# Editing a nanobody against CheD

The starting design is a 113-residue nanobody that lays all three CDRs against a patch of loops and helix on the probable bacterial chemoreceptor glutamine deamidase CheD. Every structure and binding effect here comes from computation, not measurement.

Target: MKDKTDKPVPVNYFLEPGYIFIASEPTIISGVIGSGVSVCLFDRKKMFGGMNLYQFPYVRERQKATARYGNASTPTLIRMMLNNGSDIRHLEAQILGGAYNRKISHDNIGQENIMAARKFLHRNRIAVTSEDVGGEKGRKVIFNTSNNEVAVMKVDRIRACDWYPYENHRG

Starting nanobody: EVQLVESGGGVVQPGGSLRLSCVASRIIFSSSMMAWYRQTPGNQRDWLATIGIFGNTYYADSVKGRFTVSRDNAKNTVYLQMNSLRPEDTALYYCRDSFGGYWGQGTLVTVSS

Predicted complex (target, then binder):
Amino acid sequence: MKDKTDKPVPVNYFLEPGYIFIASEPTIISGVIGSGVSVCLFDRKKMFGGMNLYQFPYVRERQKATARYGNASTPTLIRMMLNNGSDIRHLEAQILGGAYNRKISHDNIGQENIMAARKFLHRNRIAVTSEDVGGEKGRKVIFNTSNNEVAVMKVDRIRACDWYPYENHRG
Amino acid sequence: EVQLVESGGGVVQPGGSLRLSCVASRIIFSSSMMAWYRQTPGNQRDWLATIGIFGNTYYADSVKGRFTVSRDNAKNTVYLQMNSLRPEDTALYYCRDSFGGYWGQGTLVTVSS
């Protein structure tokens, strides 16, 4: 029997690359981030959040807009928050990821992903309250959607598919 | 069908300079990461330089300080400025749309004394 004074136990959700999640109840969202970027979006008035994990900064081909692309994923995350009752003036963001594994690729897509998040959030006047971005190590992250707390562990090894060019992902 | 067309190759003396161009069509060029490679007969293509969407540049150690990559999004064009050319820079030079994996047909650079 749940004590009336106890806080609800948060749900756990693992966010895969190319997906977006917003919480309908207190949730601990976890993920593994290599070259991709996550935006953790939080409504400081309604006390809930959502998170994306995109792999490419911009859609390049007209008919392939998916949440794997920052210029589709982050606007969709915002829209999902607004549809859940948020006012955009109450949203704040944290940016995670964008590491560069030069052993696998010469192209620092991680930096491009970081810049895409910064540009879009700035254009929408959403404050970025924290960043944990760049470098050469992958990240294991958690985001508590009820209080906007993020924890990051830099790790030496993550899955090969978390590093650009994301083997098996687009052929 | 994406097309990449390199130009600006030619014959130049050691120590000279040359500017290569690559015009892209049928892509959203401003959303593409563009790269330059070169190839000598019998060898794999070697990466030289990359320019990102936001203008960040990256270079192979063998060309850093001598080559400069740049872009003009209004012209859908990426450039490679090559200075202090050496005989070992003689190669077929390719541009590449890194995200899409598309290649041009190449432009020949010959550095000979």

Numbering runs sequentially along each chain, not by an antibody scheme. CDR1 rests on the target's Tyr58 and Arg60, with Met33 reaching across to CheD's Asp107 and Glu112. CDR2 covers the helix bearing the target's Glu112, Met115 and Ala116, while framework Trp47 meets CheD's His106. In CDR3, Asp97 pairs with the target's Arg60, and Phe99 lies among hydrophobic residues beside it.

Each mutant is compared with the parent, the best design so far, and all edits are in the nanobody.

## Aspartate in place of Phe99

With aspartate in place of Phe99, predicted binding worsens. The CDR3 ring packs against the target's Pro57, Arg60, Ile109 and Tyr164, whereas aspartate keeps only Arg60, forming a salt bridge. The charge pair apparently cannot repay the lost hydrophobic packing.

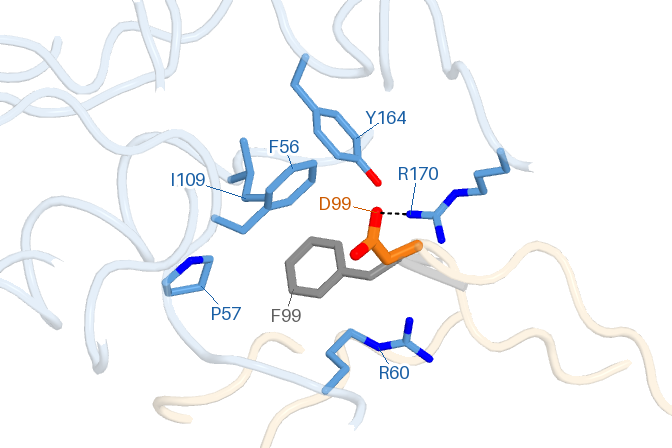
Aspartate in place of Phe99 near the target's Pro57, Arg60, Ile109 and Tyr164, with the old side chain gray, the new one orange and target residues blue. Dashes in these pictures mark polar contacts in a single prediction; the discussion ignores those that don't recur across predictions.

## Glutamine in place of Asp97

Glutamine in place of Asp97 gives a mutant predicted to be far looser than the parent. Asp97, in CDR3, makes a salt bridge with the target's Arg60, which a neutral amide cannot do. The mutant has no reliable pose, suggesting that this pair anchors the complex.

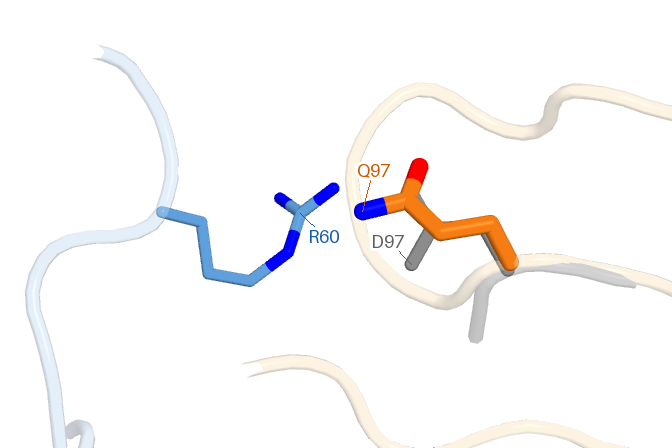
Glutamine in place of Asp97, overlaid on the parent's pose beside the target's Arg60.

## Glutamate, arginine and tyrosine in place of Ser31, Gly52 and Asp97

For the mutant with glutamate in place of Ser31, arginine in place of Gly52 and tyrosine in place of Asp97, the modelled interface binds far worse. In the parent, Ser31 rests on the target's Tyr58 and Gly52 grazes its Glu112. No convincing placement emerges for the mutant. Losing the Asp97 salt bridge could be enough, but the edits cannot be separated.

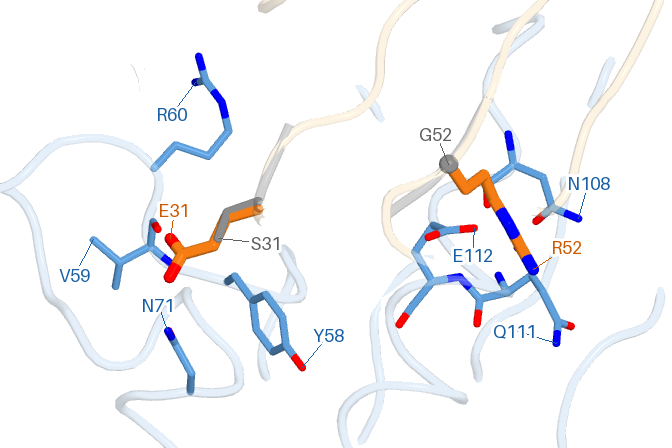
Glutamate and arginine in place of Ser31 and Gly52, overlaid on the parent's pose near the target's Tyr58, Arg60 and Glu112.

## Asparagine in place of Tyr58

The mutant with asparagine in place of the nanobody's Tyr58 shows reduced predicted binding. This CDR2 ring packs against the target's Asn108, while the shorter asparagine only brushes CheD's Tyr100 and His106. The ring's breadth probably matters here.

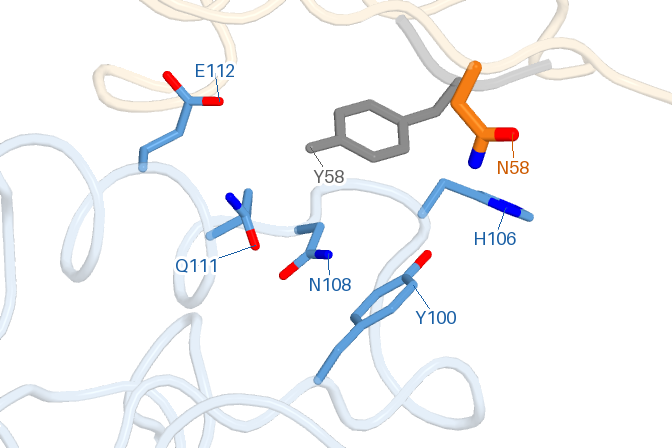
Asparagine in place of the nanobody's Tyr58, near the target's Tyr100, His106 and Asn108.

## Phenylalanine in place of Asn56

With phenylalanine in place of Asn56, predicted binding improves. This CDR2 position gives up a hydrogen bond to the target's Glu112 and packs instead against Gln111 and Met115 on the same helix. Covering the nonpolar methionine seems to be worth more than the polar contact. This mutant becomes the parent.

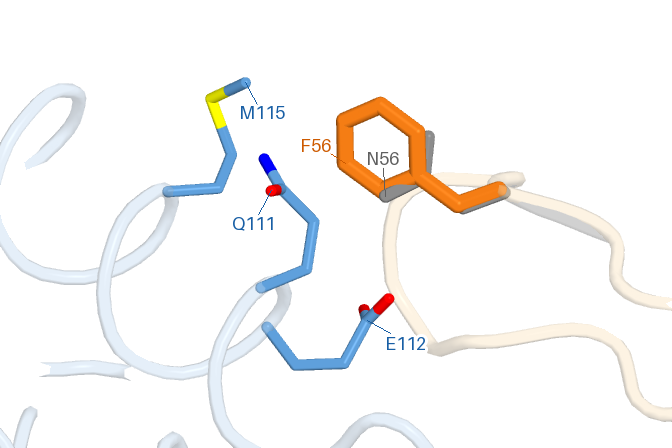
Phenylalanine in place of Asn56, beside the target's Gln111, Glu112 and Met115.

## Lysine in place of Thr50

Lysine in place of Thr50 is expected to bind far more loosely than the parent. Thr50, in CDR2, hydrogen-bonds to the target's Asp107. Lysine might seem a natural partner for that acid, yet the mutant finds no dependable pose, perhaps because the long side chain does not fit.

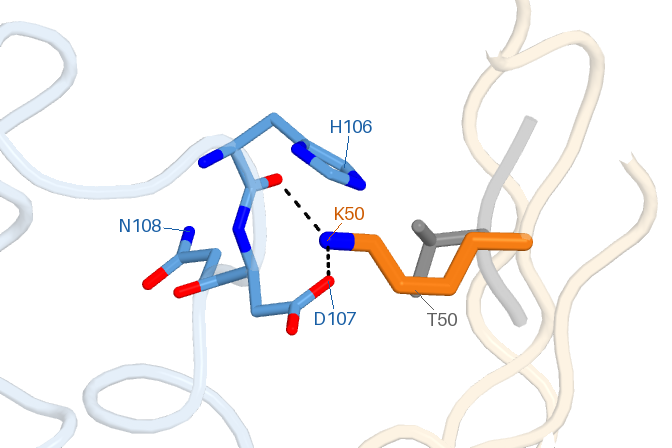
Lysine in place of Thr50, with the target's His106, Asp107 and Asn108.

## Lysine in place of Ser31

For lysine in place of Ser31, the modelled interface binds about as well as before. This CDR1 position keeps its contact with the target's Tyr58 and adds Arg60. The nanobody's Ser32 also picks up a hydrogen bond to that arginine, but Ile53 leaves CheD's Pro57. The changes may cancel, and the parent stays.

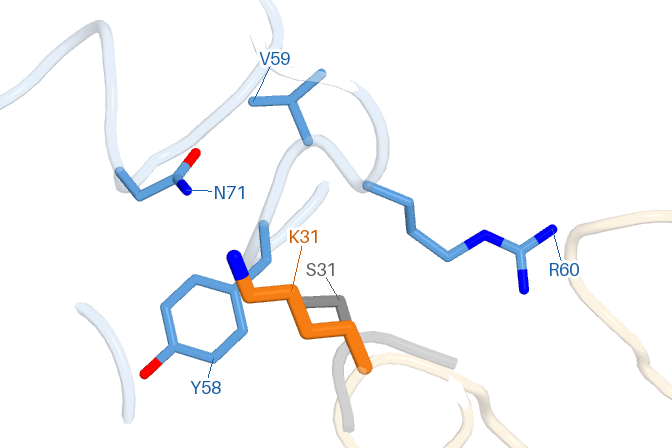
Lysine in place of Ser31, near the target's Tyr58, Val59 and Arg60.

## Serine in place of Gly52

The mutant with serine in place of Gly52 shows sharply reduced predicted binding. Where glycine only grazes the target's Glu112, serine packs against it and hydrogen-bonds, and further bonds appear to CheD's Arg60 and Glu61. However, the nanobody's Phe54 loses the target's Ala116, and its Tyr58 loses Asn108. The contacts hardly explain so large a drop; CDR2 may need glycine's small size or backbone freedom.

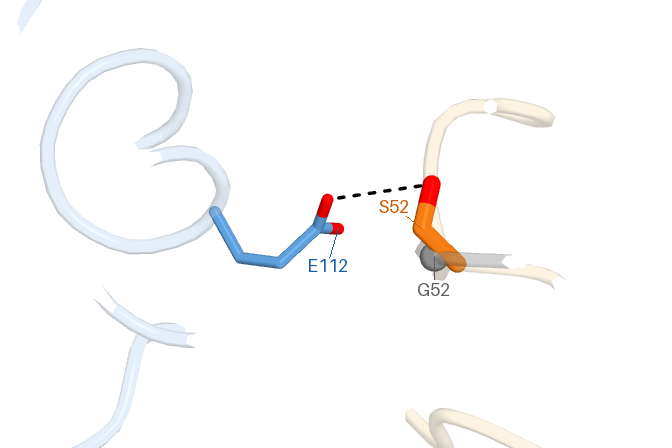
Serine in place of Gly52, beside the target's Glu112.

## Asparagine in place of Ser31

With asparagine in place of Ser31, predicted binding holds roughly level. The amide keeps the target's Tyr58, reaches Arg60 and hydrogen-bonds to the Val59 backbone, while the nanobody's Ile28 gains a backbone bond to CheD's Arg60. These contacts may simply replace ones with water. Serine is retained.

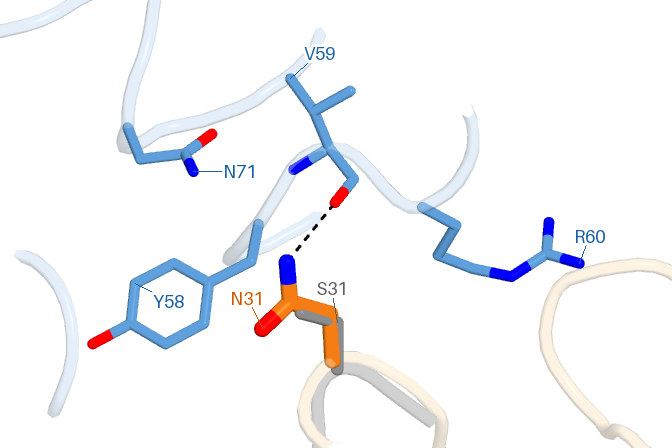
Asparagine in place of Ser31, near the target's Tyr58, Val59 and Arg60.

## Leucine in place of Ile53, and tyrosines in place of Phe56 and Phe99

Leucine in place of Ile53, with tyrosines in place of the nanobody's Phe56 and Phe99, is predicted to be tighter than the parent. Leu53 keeps the old contacts with the target's Pro57, Tyr58 and Glu112 backbone-bonding partner role, and now also packs against that glutamate. Both tyrosines preserve the rings' packing while adding hydrogen bonds, Tyr56 to CheD's Gln111 and Tyr99 to the backbone of its Tyr58. Tyr99 also reaches the target's Phe56, and Ile28 gains a backbone bond to CheD's Arg60.

Adding polar contacts without sacrificing packing plausibly explains the gain, though no single edit can take the credit. All three pass into the new parent.

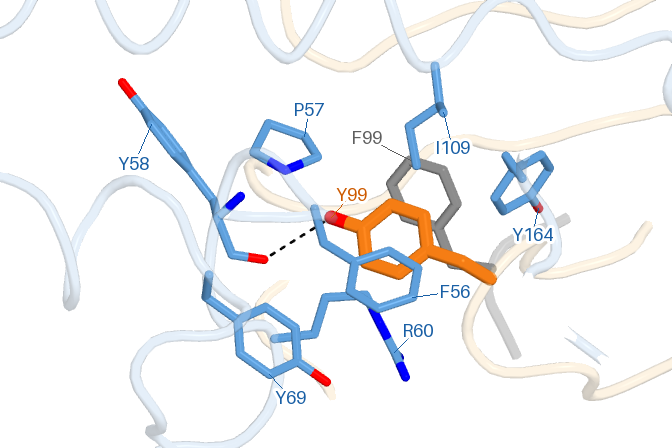
Tyrosine in place of Phe99, among the target's Phe56, Pro57, Tyr58, Arg60, Ile109 and Tyr164.

## Tryptophan, tyrosine and histidine in place of Ile27, Leu53 and Tyr58

For tryptophan in place of Ile27, tyrosine in place of Leu53 and histidine in place of the nanobody's Tyr58, the modelled interface binds far worse. Trp27 packs on the target's Glu61, which isoleucine only skims. Tyr53 hydrogen-bonds to CheD's Tyr58 but stops packing on Pro57 and Glu112, and His58 gives up the target's Asn108.

The nanobody shifts, and despite fresh CDR2 contacts, Ile28 and Ser31 lose CheD's Arg60 and Tyr58 respectively. Added bulk may be displacing CDR1, but the blame cannot be assigned to one edit.

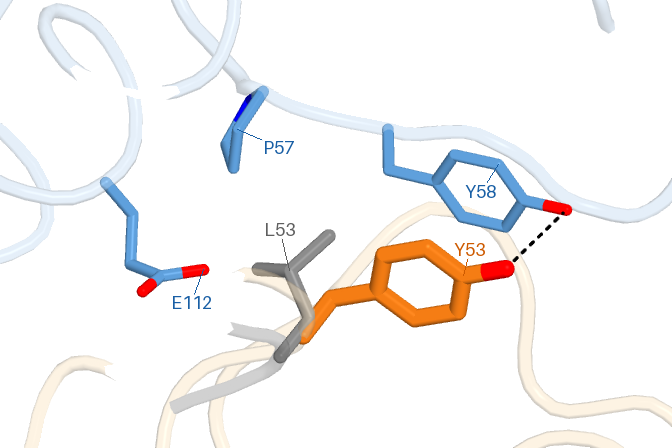
Tyrosine in place of Leu53, near the target's Pro57, Tyr58 and Glu112.

## Leucine, methionine and phenylalanine in place of Thr50, Ser98 and Tyr99

The mutant with leucine in place of Thr50, methionine in place of Ser98 and phenylalanine in place of Tyr99 shows greatly reduced predicted binding. No trustworthy pose is found. Thr50 and Ser98 both hydrogen-bond to the target's Asp107, and neither replacement can do so. Stranding that carboxylate is a likelier cause than restoring Phe99, which earlier parents accommodate.

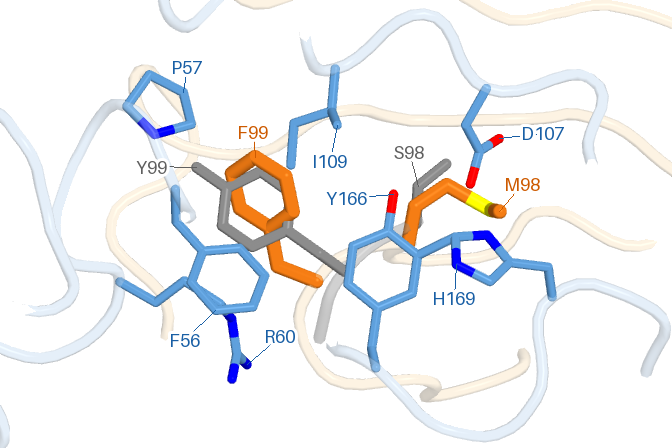
Phenylalanine and methionine in place of Tyr99 and Ser98, with the target's Pro57, Arg60, Asp107 and Ile109.

## Asparagine in place of Thr50

With asparagine in place of Thr50, predicted binding worsens greatly. Asparagine still bonds to the target's Asp107 and adds the His106 backbone, but the nanobody's Ile28 and Tyr99 lose their hydrogen bonds to the backbone of CheD's Arg60 and Tyr58. Taken with lysine and leucine, this suggests that the site needs threonine's compact shape as well as a donor.

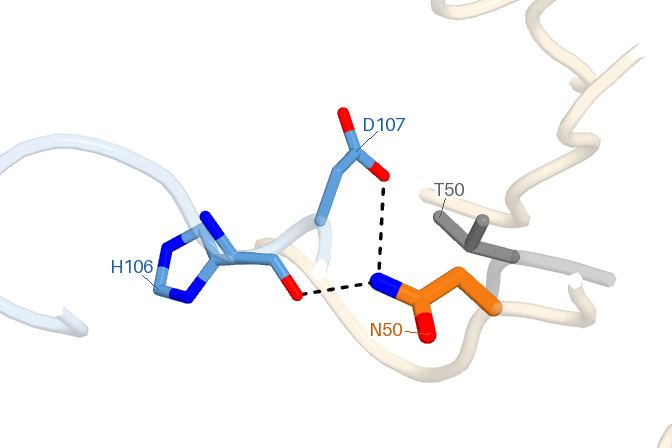
Asparagine in place of Thr50, beside the target's His106 and Asp107.

## Methionine in place of Leu53

Methionine in place of Leu53 is predicted to be far looser than the parent. It keeps the target's Pro57 and Tyr58 and the backbone bond to Glu112, but no longer packs on that glutamate. The nanobody's Ile28 and Tyr56 lose hydrogen bonds to CheD's Arg60 and Gln111, and Ser31 leaves the target's Tyr58. Since isoleucine also lacks the glutamate packing, the likelier explanation is that a branched side chain seats the loops better.

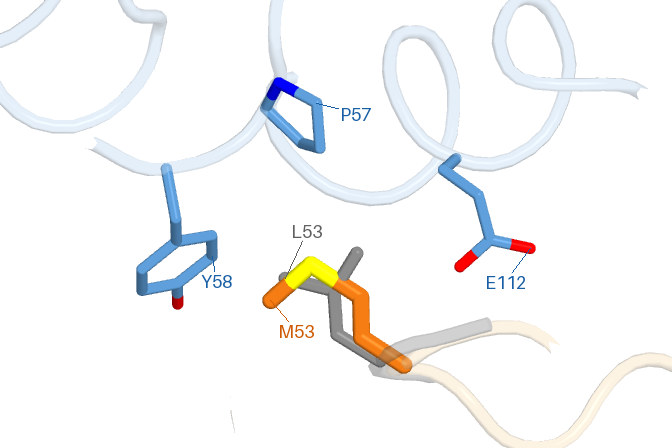
Methionine in place of Leu53, near the target's Pro57, Tyr58 and Glu112.

## Aspartate, glutamine and phenylalanine in place of Ser31, Phe54 and Tyr56

For aspartate in place of Ser31, glutamine in place of Phe54 and phenylalanine in place of Tyr56, the modelled interface binds far worse. The pose becomes uncertain. In the parent, Phe54 spans the target's Tyr58, Glu112, Met115, Ala116 and Lys119, a broad surface that glutamine would cover poorly. That is the main suspect, although the new acid in CDR1 and the lost hydroxyl facing CheD's Gln111 may contribute.

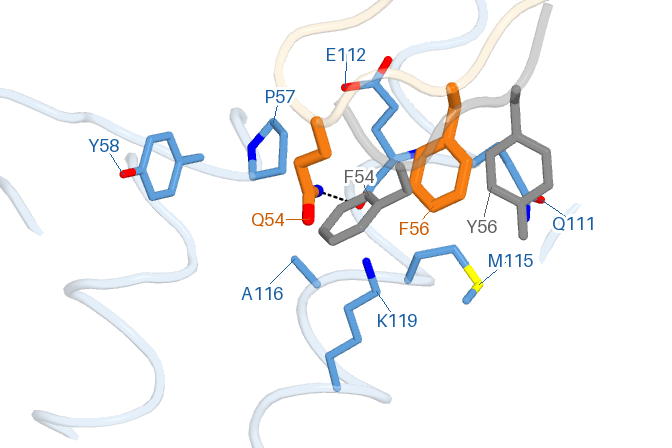
Glutamine and phenylalanine in place of Phe54 and Tyr56, with the target's Tyr58, Gln111, Met115, Ala116 and Lys119.

## Histidine in place of Tyr102

The mutant with histidine in place of Tyr102 shows reduced predicted binding. This CDR3 tyrosine only brushes the target's Glu61, and histidine makes no persistent contact. So small a change at the interface does not explain the loss.

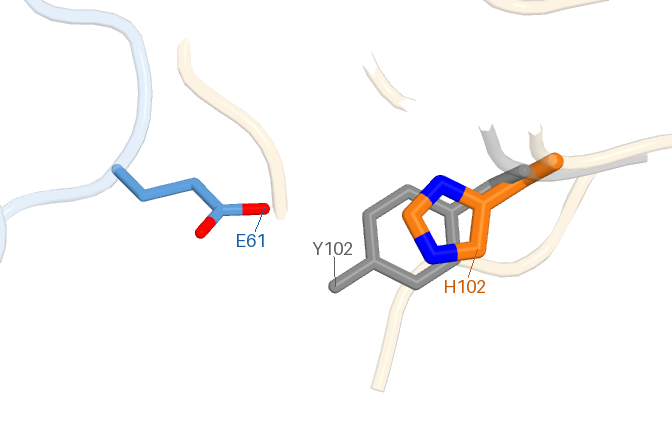
Histidine in place of Tyr102, with the target's Glu61.

## What CheD wants from a binder

The best design carries leucine in place of Ile53, tyrosine in place of Asn56 and tyrosine in place of Phe99. It is predicted to bind far better than the starting nanobody, with a confidently modelled interface.

Final nanobody: EVQLVESGGGVVQPGGSLRLSCVASRIIFSSSMMAWYRQTPGNQRDWLATIGLFGYTYYADSVKGRFTVSRDNAKNTVYLQMNSLRPEDTALYYCRDSYGGYWGQGTLVTVSS

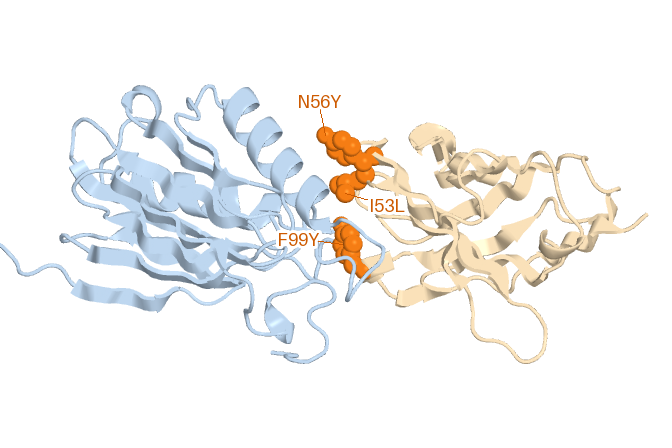
The final complex, with CheD pale blue, the nanobody pale orange and the side chains that differ from the start as orange spheres.

The predictions favor aromatic rings at nanobody position 56, over CheD's Gln111 and Met115, and at 99, against its Pro57, Ile109 and Tyr164. Tyrosine suits both. They also favor keeping the nanobody's Tyr58 against the target's Asn108, a branched aliphatic residue at 53 and, on less direct evidence, Phe54 on the helix.

The polar anchors appear to be Asp97, facing CheD's Arg60, and Thr50, which shares the target's Asp107 with Ser98. Gly52 and Tyr102 are best left alone, while position 31 accepts lysine or asparagine without predicted gain. Above all, the models advise against removing the charge at 97, enlarging positions 50 or 52, or trading a well-packed ring for a small polar side chain, even when that buys a hydrogen bond or salt bridge.